How can a small protein grip a surface where greasy side chains lie among charged groups and exposed backbone? It has to cover the nonpolar parts while giving the polar ones partners in place of water. This site on the crossover junction endodeoxyribonuclease RuvC, from Planctomycetota, poses that problem for a 63-residue minibinder.

The target sequence: MRILGIDPGTRVCGYAVIEVNGPDARAVDYGVVRAGGDSLARRLQAVHDGLRTIIDRFGPGVAALEGAFFGKNALSALKIGEGRGVALLAAAEGGLEVIEYAPAEVKKAVTGNGRAQKGQVQQMVRVLLNLPEIPQPEDAADALAIALCHFHRLPR

The starting binder: MIEGKSKEELFSDIIELLEKDNSEWSRRLARVVKAKYSKGRMSKKAAAELLELVEEIIKEQKQ

Here is the predicted structure of the unmutated complex.
């Protein structure tokens, strides 16, 4: 079974595909979709097309997406929504079930602490997936954590 | 740590610590670690790093 984790964004979108075999999980591929271009519409198109390519190539059965946590900044909330909307669209087109996790849920599933520091999350991701280094860039590490969150929520 | 402990001793220390903590997270992590160790997917360096990380996390949960 393969899980796609998505850390959405309009310029950089993190992705991670993990394979689950019972109590074990392995990284299949991870990285980022980098969207260039002068306009938001072109960048959203690039993110969408990149995610579609990943879905078609790796054939995940489910997508895990980090749910929105909005502060008081309306502009940040809008940008989060744009990236999330593109990711949701790409997953739906691929026929994927989409599960959303709050940021604290991701941290708690990976480290047992919903207020864990980013470094603790990154180190746990590295060890759990037997990676030689902390995954780079940070957006890819975040996507791996989101995928692992779904892994830890799977029934036994 | 790697210092003076075998991979087997580090693994046992991790499992003992997680079982004493006995949270839902600790129980799930113990199953994952056991699976990786039995499949030969846990190096001595990774085990040492995991032990330190788990100790730190559990200590912080007490605050």
């Amino acid at each position: 079974m393969r899980i796609l984790g998505i850390d959405p964004g309009t310029r950089v979108c993190g992705y991670a595909v993990i394979e689950v075999n019972g109590p074990d999980a392995r990284a299949v591929d991870y990285g980022v979709v980098r969207a260039g271009g002068d306009s938001l519409a072109r960048r959203l198109q690039a993110v969408h097309d990149g995610l579609r390519t990943i879905i078609d190539r790796f054939g995940p059965g489910v997508a895990a997406l980090e749910g929105a946590f909005f502060g008081k900044n309306a502009l940040s909330a809008l940008k989060i929504g744009e990236g999330r909307g593109v990711a949701l669209l790409a997953a739906a087109e691929g026929g994927l079930e989409v599960i959303e996790y709050a940021p604290a849920e991701v941290k708690k599933a990976v480290t047992g602490n919903g207020r864990a520091q980013k470094g603790q999350v990154q180190q746990m991701v590295r060890v759990l997936l037997n990676l030689p280094e902390i995954p780079q860039p940070e957006d890819a590490a975040d996507a791996l954590a989101i995928a692992l969150c779904h892994f830890h929520r799977l029934p036994r | 740590m790697i210092e003076g402990k075998s991979k087997e001793e580090l693994f046992s220390d991790i499992i003992e610590l997680l079982e004493k903590d006995n949270s839902e997270w600790s129980r799930r992590l113990a199953r994952v670690v056991k699976a990786k160790y039995s499949k030969g997917r846990m190096s001595k360096k990774a085990a040492a790093e995991l032990l330190e990380l788990v100790e730190e996390i559990i200590k912080e949960q007490k605050q």

All structures here are computed, and each effect reflects a model's assessment of the interface, not a measurement. Every trial mutates the working design, the best binder so far, and is compared with it.

## Trial 1: E49R and L53K

What do E49R and L53K do in binder helix 3, where E49 forms a salt bridge with target R126 and L53 rests on target Q123 and M124?

The modelled interface deteriorates sharply, and the binder can no longer be placed reliably. Arginine may repel R126, and lysine may bring charge into a nonpolar contact, but their effects cannot be separated. Both are dropped.

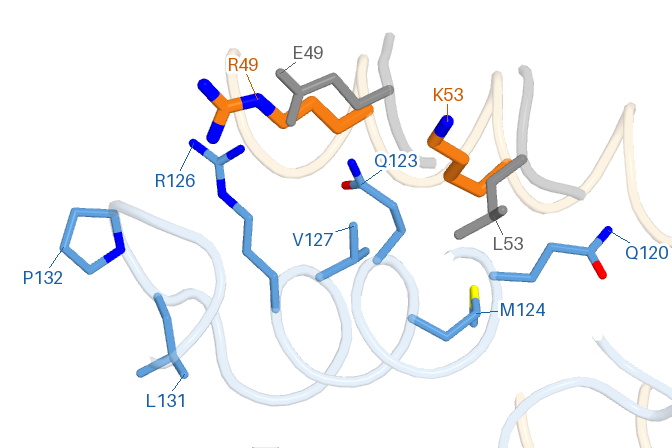
L53K and E49R near target Q123, M124, R126 and V127, with old side chains gray, new ones orange and target residues blue. Each close-up shows one of several predicted models, with close polar atoms joined by dashes; some don't hold up in repeat predictions, and the text doesn't count them.

## Trial 2: Q61K

Binder Q61 hydrogen bonds to the backbone of target G112, so what follows from Q61K?

The predicted effect is neutral, and glutamine stays. Lysine finds no lasting partner, which suggests that this hydrogen bond near the binder's end contributes little.

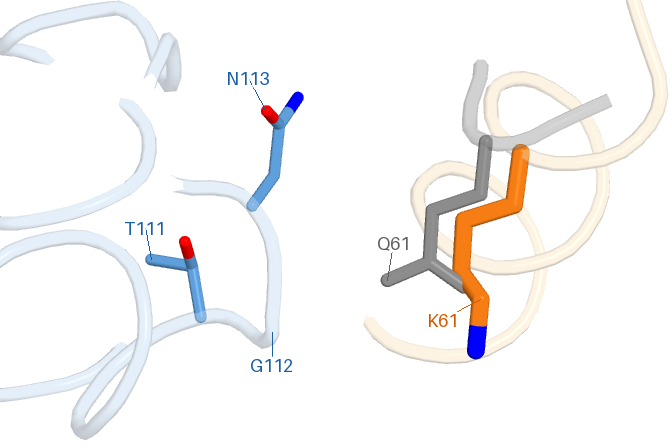
Q61K beside target T111, G112 and N113.

## Trial 3: V32L

What happens with V32L in helix 2, where the binder's valine touches target F151?

The variant is a better predicted binder and becomes the working design. Leucine keeps F151 and also reaches target D24 and L128. Binder L29 and L50 gain contact with L128 too, and binder L53 with target V127. The longer side chain probably fills space that valine leaves open.

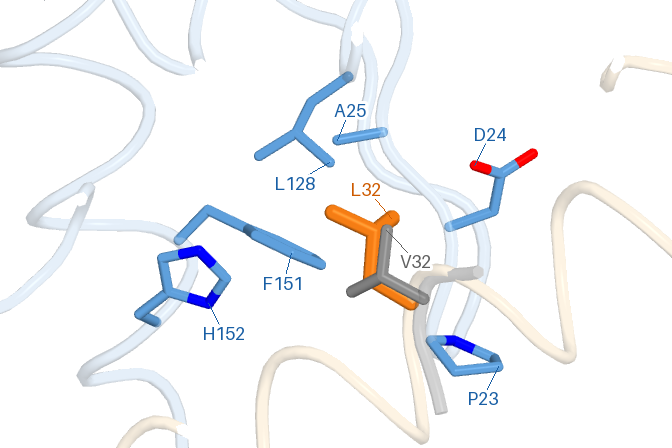
V32L among target D24, L128 and F151.

## Trial 4: W25N

Binder W25, in helix 2, lies against target V110, T111 and G112 and hydrogen bonds to the V110 backbone. How does W25N fare?

The modelled interaction gets much weaker, so tryptophan stays. No dependable binding arrangement emerges. Asparagine can donate a hydrogen bond, but probably lacks the reach and broad surface of the indole ring.

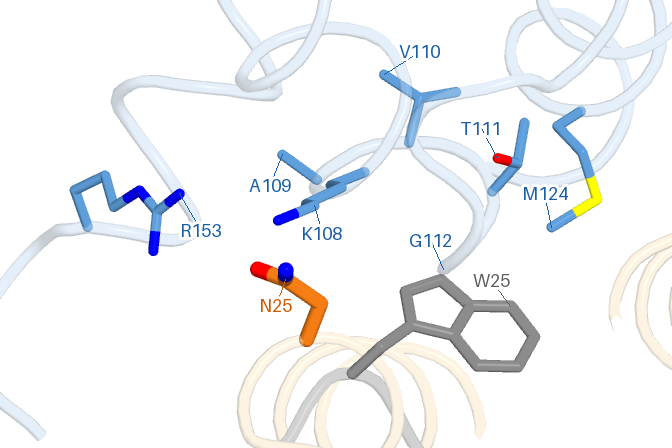
W25N with target V110, T111, G112 and M124.

## Trial 5: K36H

In helix 2, binder K36 forms a salt bridge with target D24, hydrogen bonds to the backbones of target A25 and L128, and leans on L128. What does K36H do?

The predicted effect is strongly negative, and the mutation is discarded. Histidine keeps the backbone bonds but loses the salt bridge and the packing against L128. Lysine's positive charge on a long hydrocarbon stem seems to suit this mixed spot.

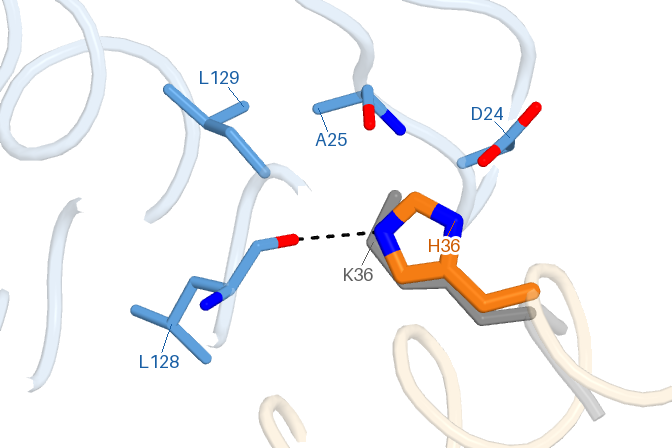
K36H near target D24, A25 and L128.

## Trial 6: E56Y

Binder E56, in helix 3, only grazes target Q120. What comes of E56Y?

It gives a poorer predicted binder and is set aside. Tyrosine likewise only brushes Q120, while binder L50 loses contact with target L128. The contacts at position 56 do not explain the result.

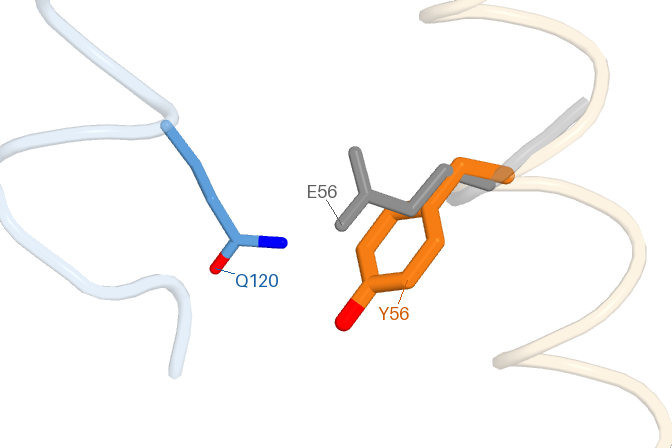
E56Y beside target Q120.

## Trial 7: A35L and Q61N

Binder A35, in helix 2, sits against target P23 and D24, while binder Q61 bonds to the backbone of target G112. How do A35L and Q61N act together?

The modelled interface deteriorates greatly, and neither is kept. Leucine touches the same residues, and asparagine hydrogen bonds to target N113. However, binder L29 loses target L128, binder L32 loses target F151, and binder K36 loses its bond to target A25. Bulk at 35 may wedge helix 2 away, although that change is not tested alone.

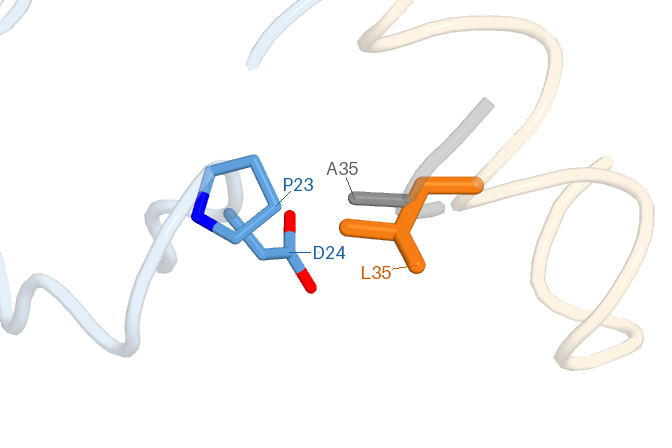
A35L against target P23 and D24.

## Trial 8: W25L and L53E

What results from W25L with L53E, when the tryptophan covers target V110 to G112, bonding to the V110 backbone, and the leucine meets target Q123, M124 and V127?

This is a far poorer predicted binder, with no trustworthy placement, and it is rejected. Leucine lacks the indole's breadth and hydrogen bond donor, and glutamate is costly to bury against nonpolar residues. Either could be responsible.

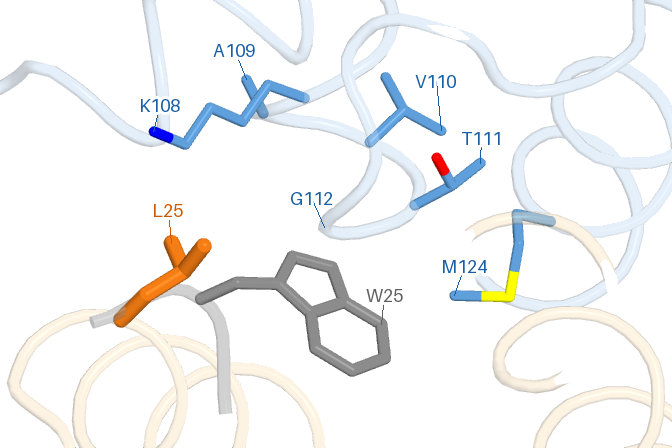
W25L, laid onto the earlier design's pose, with target V110, T111 and G112.

## Trial 9: R28N

Binder R28, in helix 2, rests on target H152 and hydrogen bonds to the backbones of target H152 and L154. What is the effect of R28N?

The modelled interaction gets stronger, and R28N joins the working design. Asparagine still touches H152 and trades the backbone bonds for a hydrogen bond to target R156, while binder I57 gains target Q120. Removing a positive charge near R156 may be what helps.

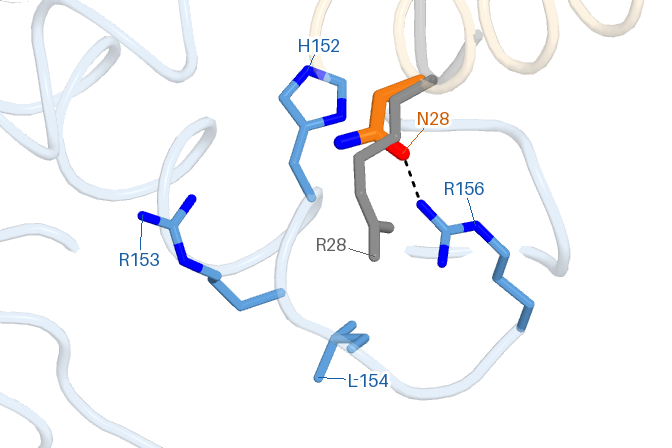
R28N near target H152, L154 and R156.

## Trial 10: L53V

How does the design respond to L53V, given that this helix 3 leucine contacts target Q123, M124 and V127?

The predicted effect is large and negative, so leucine remains. Valine loses V127, binder L50 loses target M124 and L128, and binder I57 loses target Q120. Being nonpolar is apparently not enough: leucine's reach, and perhaps its greater preference for helices, may keep this face seated.

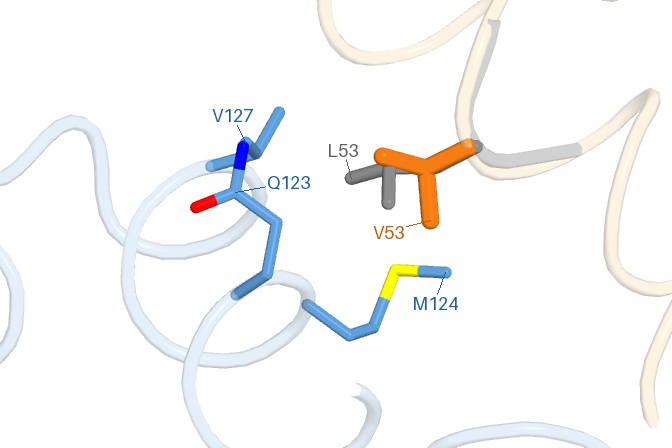
L53V facing target Q123, M124 and V127.

## Trial 11: W25F and R41L

Binder W25 spans target V110 to G112 and bonds to the V110 backbone, while binder loop residue R41 pairs with target D24, close to target R26. What do W25F and R41L bring?

The modelled interaction becomes far weaker, and both are dropped. Phenylalanine covers the same stretch plus target M124 but cannot make the hydrogen bond. Leucine loses the salt bridge and only skims target D24 and N130. Either lost polar contact could matter.

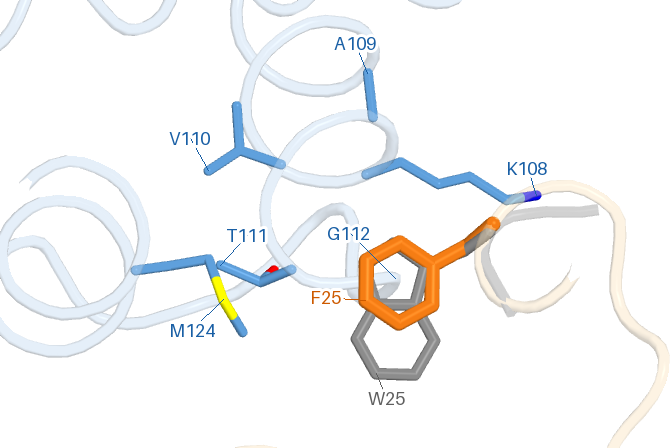
W25F with target V110, T111, G112 and M124.

## Trial 12: R41A and L50V

What about R41A with L50V, where the arginine forms a salt bridge with target D24 and the helix 3 leucine covers target M124, V127 and L128?

The pair makes a poorer predicted binder and is not retained. Alanine just brushes target N130. Valine holds only V127, which binder E49 now also touches. Reduced nonpolar coverage is a plausible cause, though the salt bridge disappears at the same time.

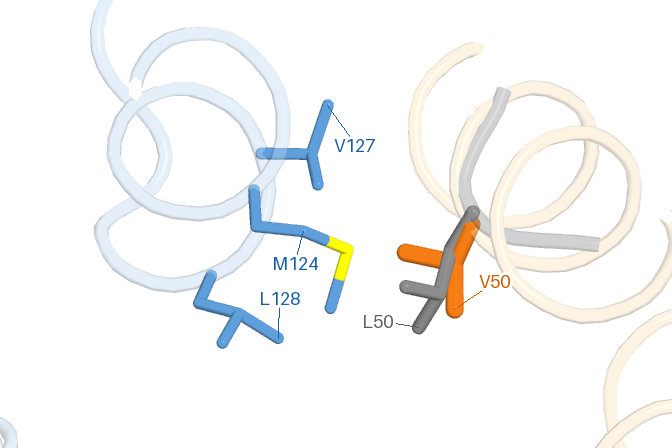
L50V over target M124, V127 and L128.

## Trial 13: L32D and E49K

Binder L32 nestles among target D24, L128 and F151, and binder E49 pairs with target R126. Where do L32D and E49K lead?

The modelled interface deteriorates severely, so neither carries forward. Aspartate gives up the packing and puts a negative charge beside D24. Lysine loses the salt bridge and lies along target Q123 and V127. Repulsion and lost packing probably contribute, but each mutation's share is unknown.

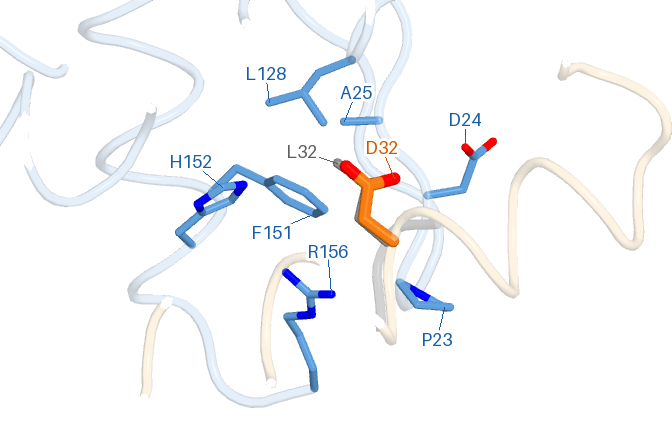
L32D among target D24, L128 and F151.

## Trial 14: I57G

In helix 3, binder I57 touches target T111, Q120 and M124. What does I57G change?

The modelled interaction stays about as strong, and isoleucine is retained. Glycine scarcely reaches target T111 and G112, and binder L50 and L53 lose some packing. New contacts may compensate: binder W25, K36 and E60 now press against target A109, D24 and N113, respectively.

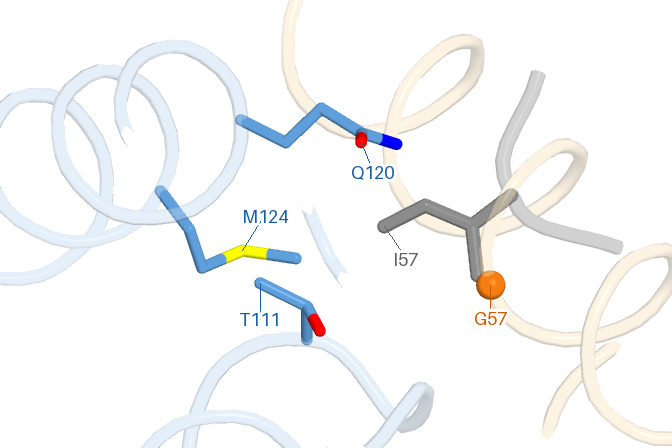
I57G near target T111, Q120 and M124.

## Trial 15: M1S and I57L

How do M1S and I57L fare, when binder M1 has no stable target contact and binder I57 meets target T111, Q120 and M124?

The modelled interface improves, and both enter the working design. Serine has no steady partner either, and leucine touches the same residues as isoleucine. Leucine may suit the helix or the surface better, but the contacts show no clear cause, and neither mutation is isolated.

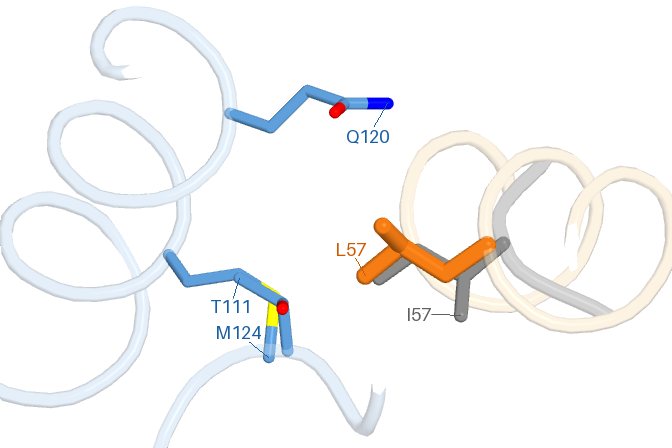
I57L near target T111, Q120 and M124.

## Trial 16: A46D

Binder A46, in helix 3, lightly touches target V127. What follows from A46D?

The predicted effect is negligible, so alanine stays. Aspartate forms a salt bridge with target R126, and binder K36 and R41 gain hydrogen bonds to target N130. Binder L50 and L53, however, lose target L128 and V127, respectively. The polar gains and nonpolar losses may cancel.

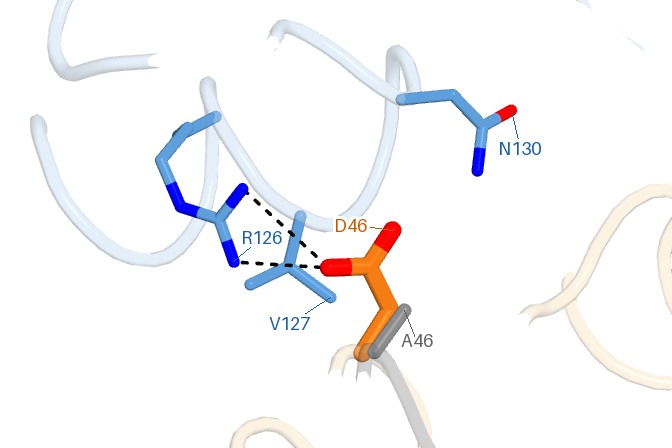
A46D beside target R126, V127 and N130.

## Trial 17: Q61I

What happens when Q61I replaces the glutamine that hydrogen bonds to the backbone of target G112?

The variant is an about equally good predicted binder and is not adopted. Isoleucine rests against G112 without the bond. As with Q61K, that bond appears dispensable.

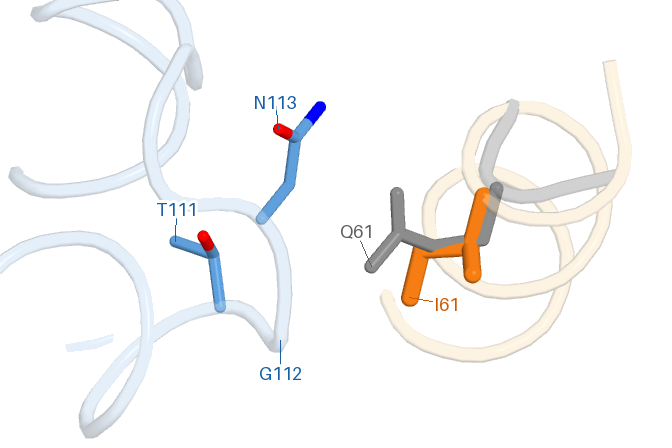
Q61I beside target T111, G112 and N113.

## Trial 18: R41E

Binder R41 forms a salt bridge with target D24, so what does the charge reversal R41E do?

The modelled interface holds roughly steady, and arginine is kept. Glutamate sits near the like-charged D24, perhaps tolerated because a loop can adjust and water screens exposed charges. This hints that W25F and L50V account for the losses in trials 11 and 12.

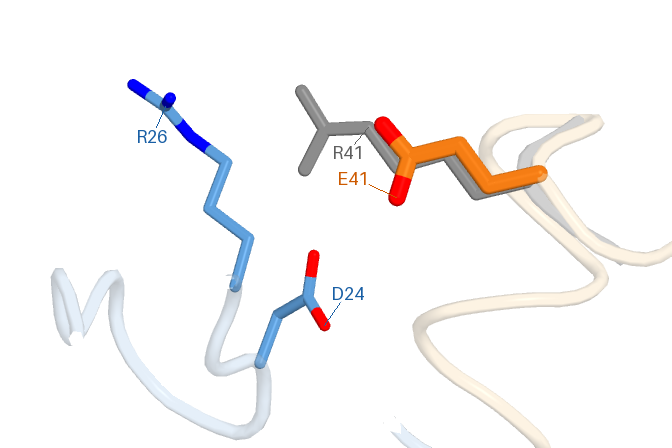
R41E near target D24 and R26.

## Trial 19: L50M

What is the effect of L50M, where the binder's leucine lies across target M124, V127 and L128?

The modelled interaction gets weaker, and leucine stays. Methionine, like valine before it, contacts only V127. Since both a shorter and a longer side chain lose coverage, leucine's particular shape probably matters.

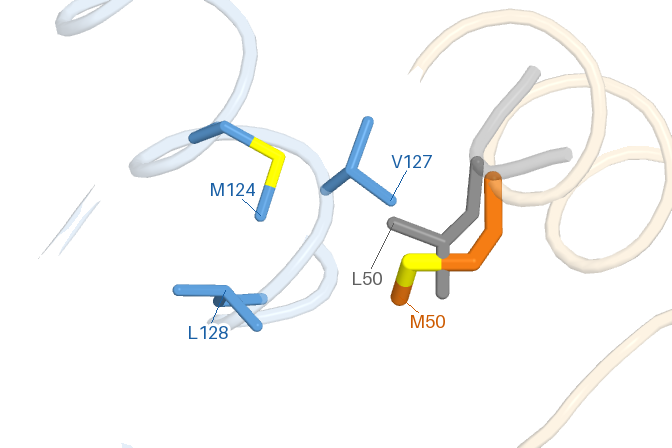
L50M over target M124, V127 and L128.

## What does this target want from a binder?

The best design carries M1S, R28N, V32L and I57L. It is a far better predicted binder than the start, and its interface is modelled with confidence.

Its sequence: SIEGKSKEELFSDIIELLEKDNSEWSRNLARLVKAKYSKGRMSKKAAAELLELVEELIKEQKQ

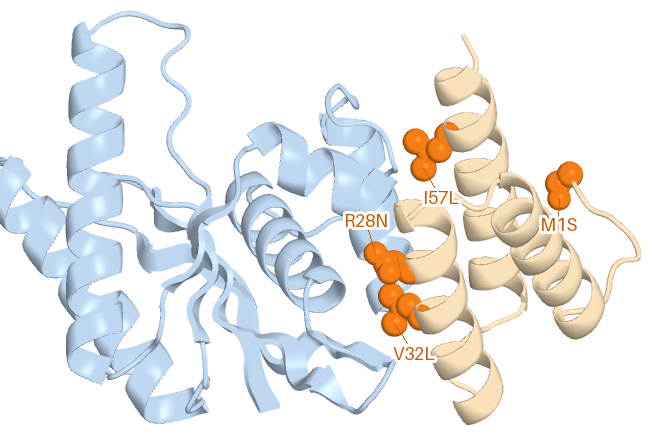
The final complex, with the target pale blue, the binder pale orange and side chains that differ from the start as orange spheres.

The predictions favor a nonpolar center, with leucines at binder positions 32, 50 and 53 covering target M124, V127, L128 and F151. Around it, they favor side chains that combine packing with polar bonds: tryptophan at 25 for the backbone of target V110, and lysine at 36 for target D24 and nearby backbone. Neutral asparagine is preferred to arginine at 28, near target R156.

Binder positions 41, 46, 57 and 61 look more forgiving, with leucine at 57 favored in company with M1S. The predictions argue against charges or shorter side chains in the center, methionine at 50, tyrosine at 56 and, less certainly, bulk at 35. An added salt bridge at the edge brings no predicted gain when central packing is lost with it.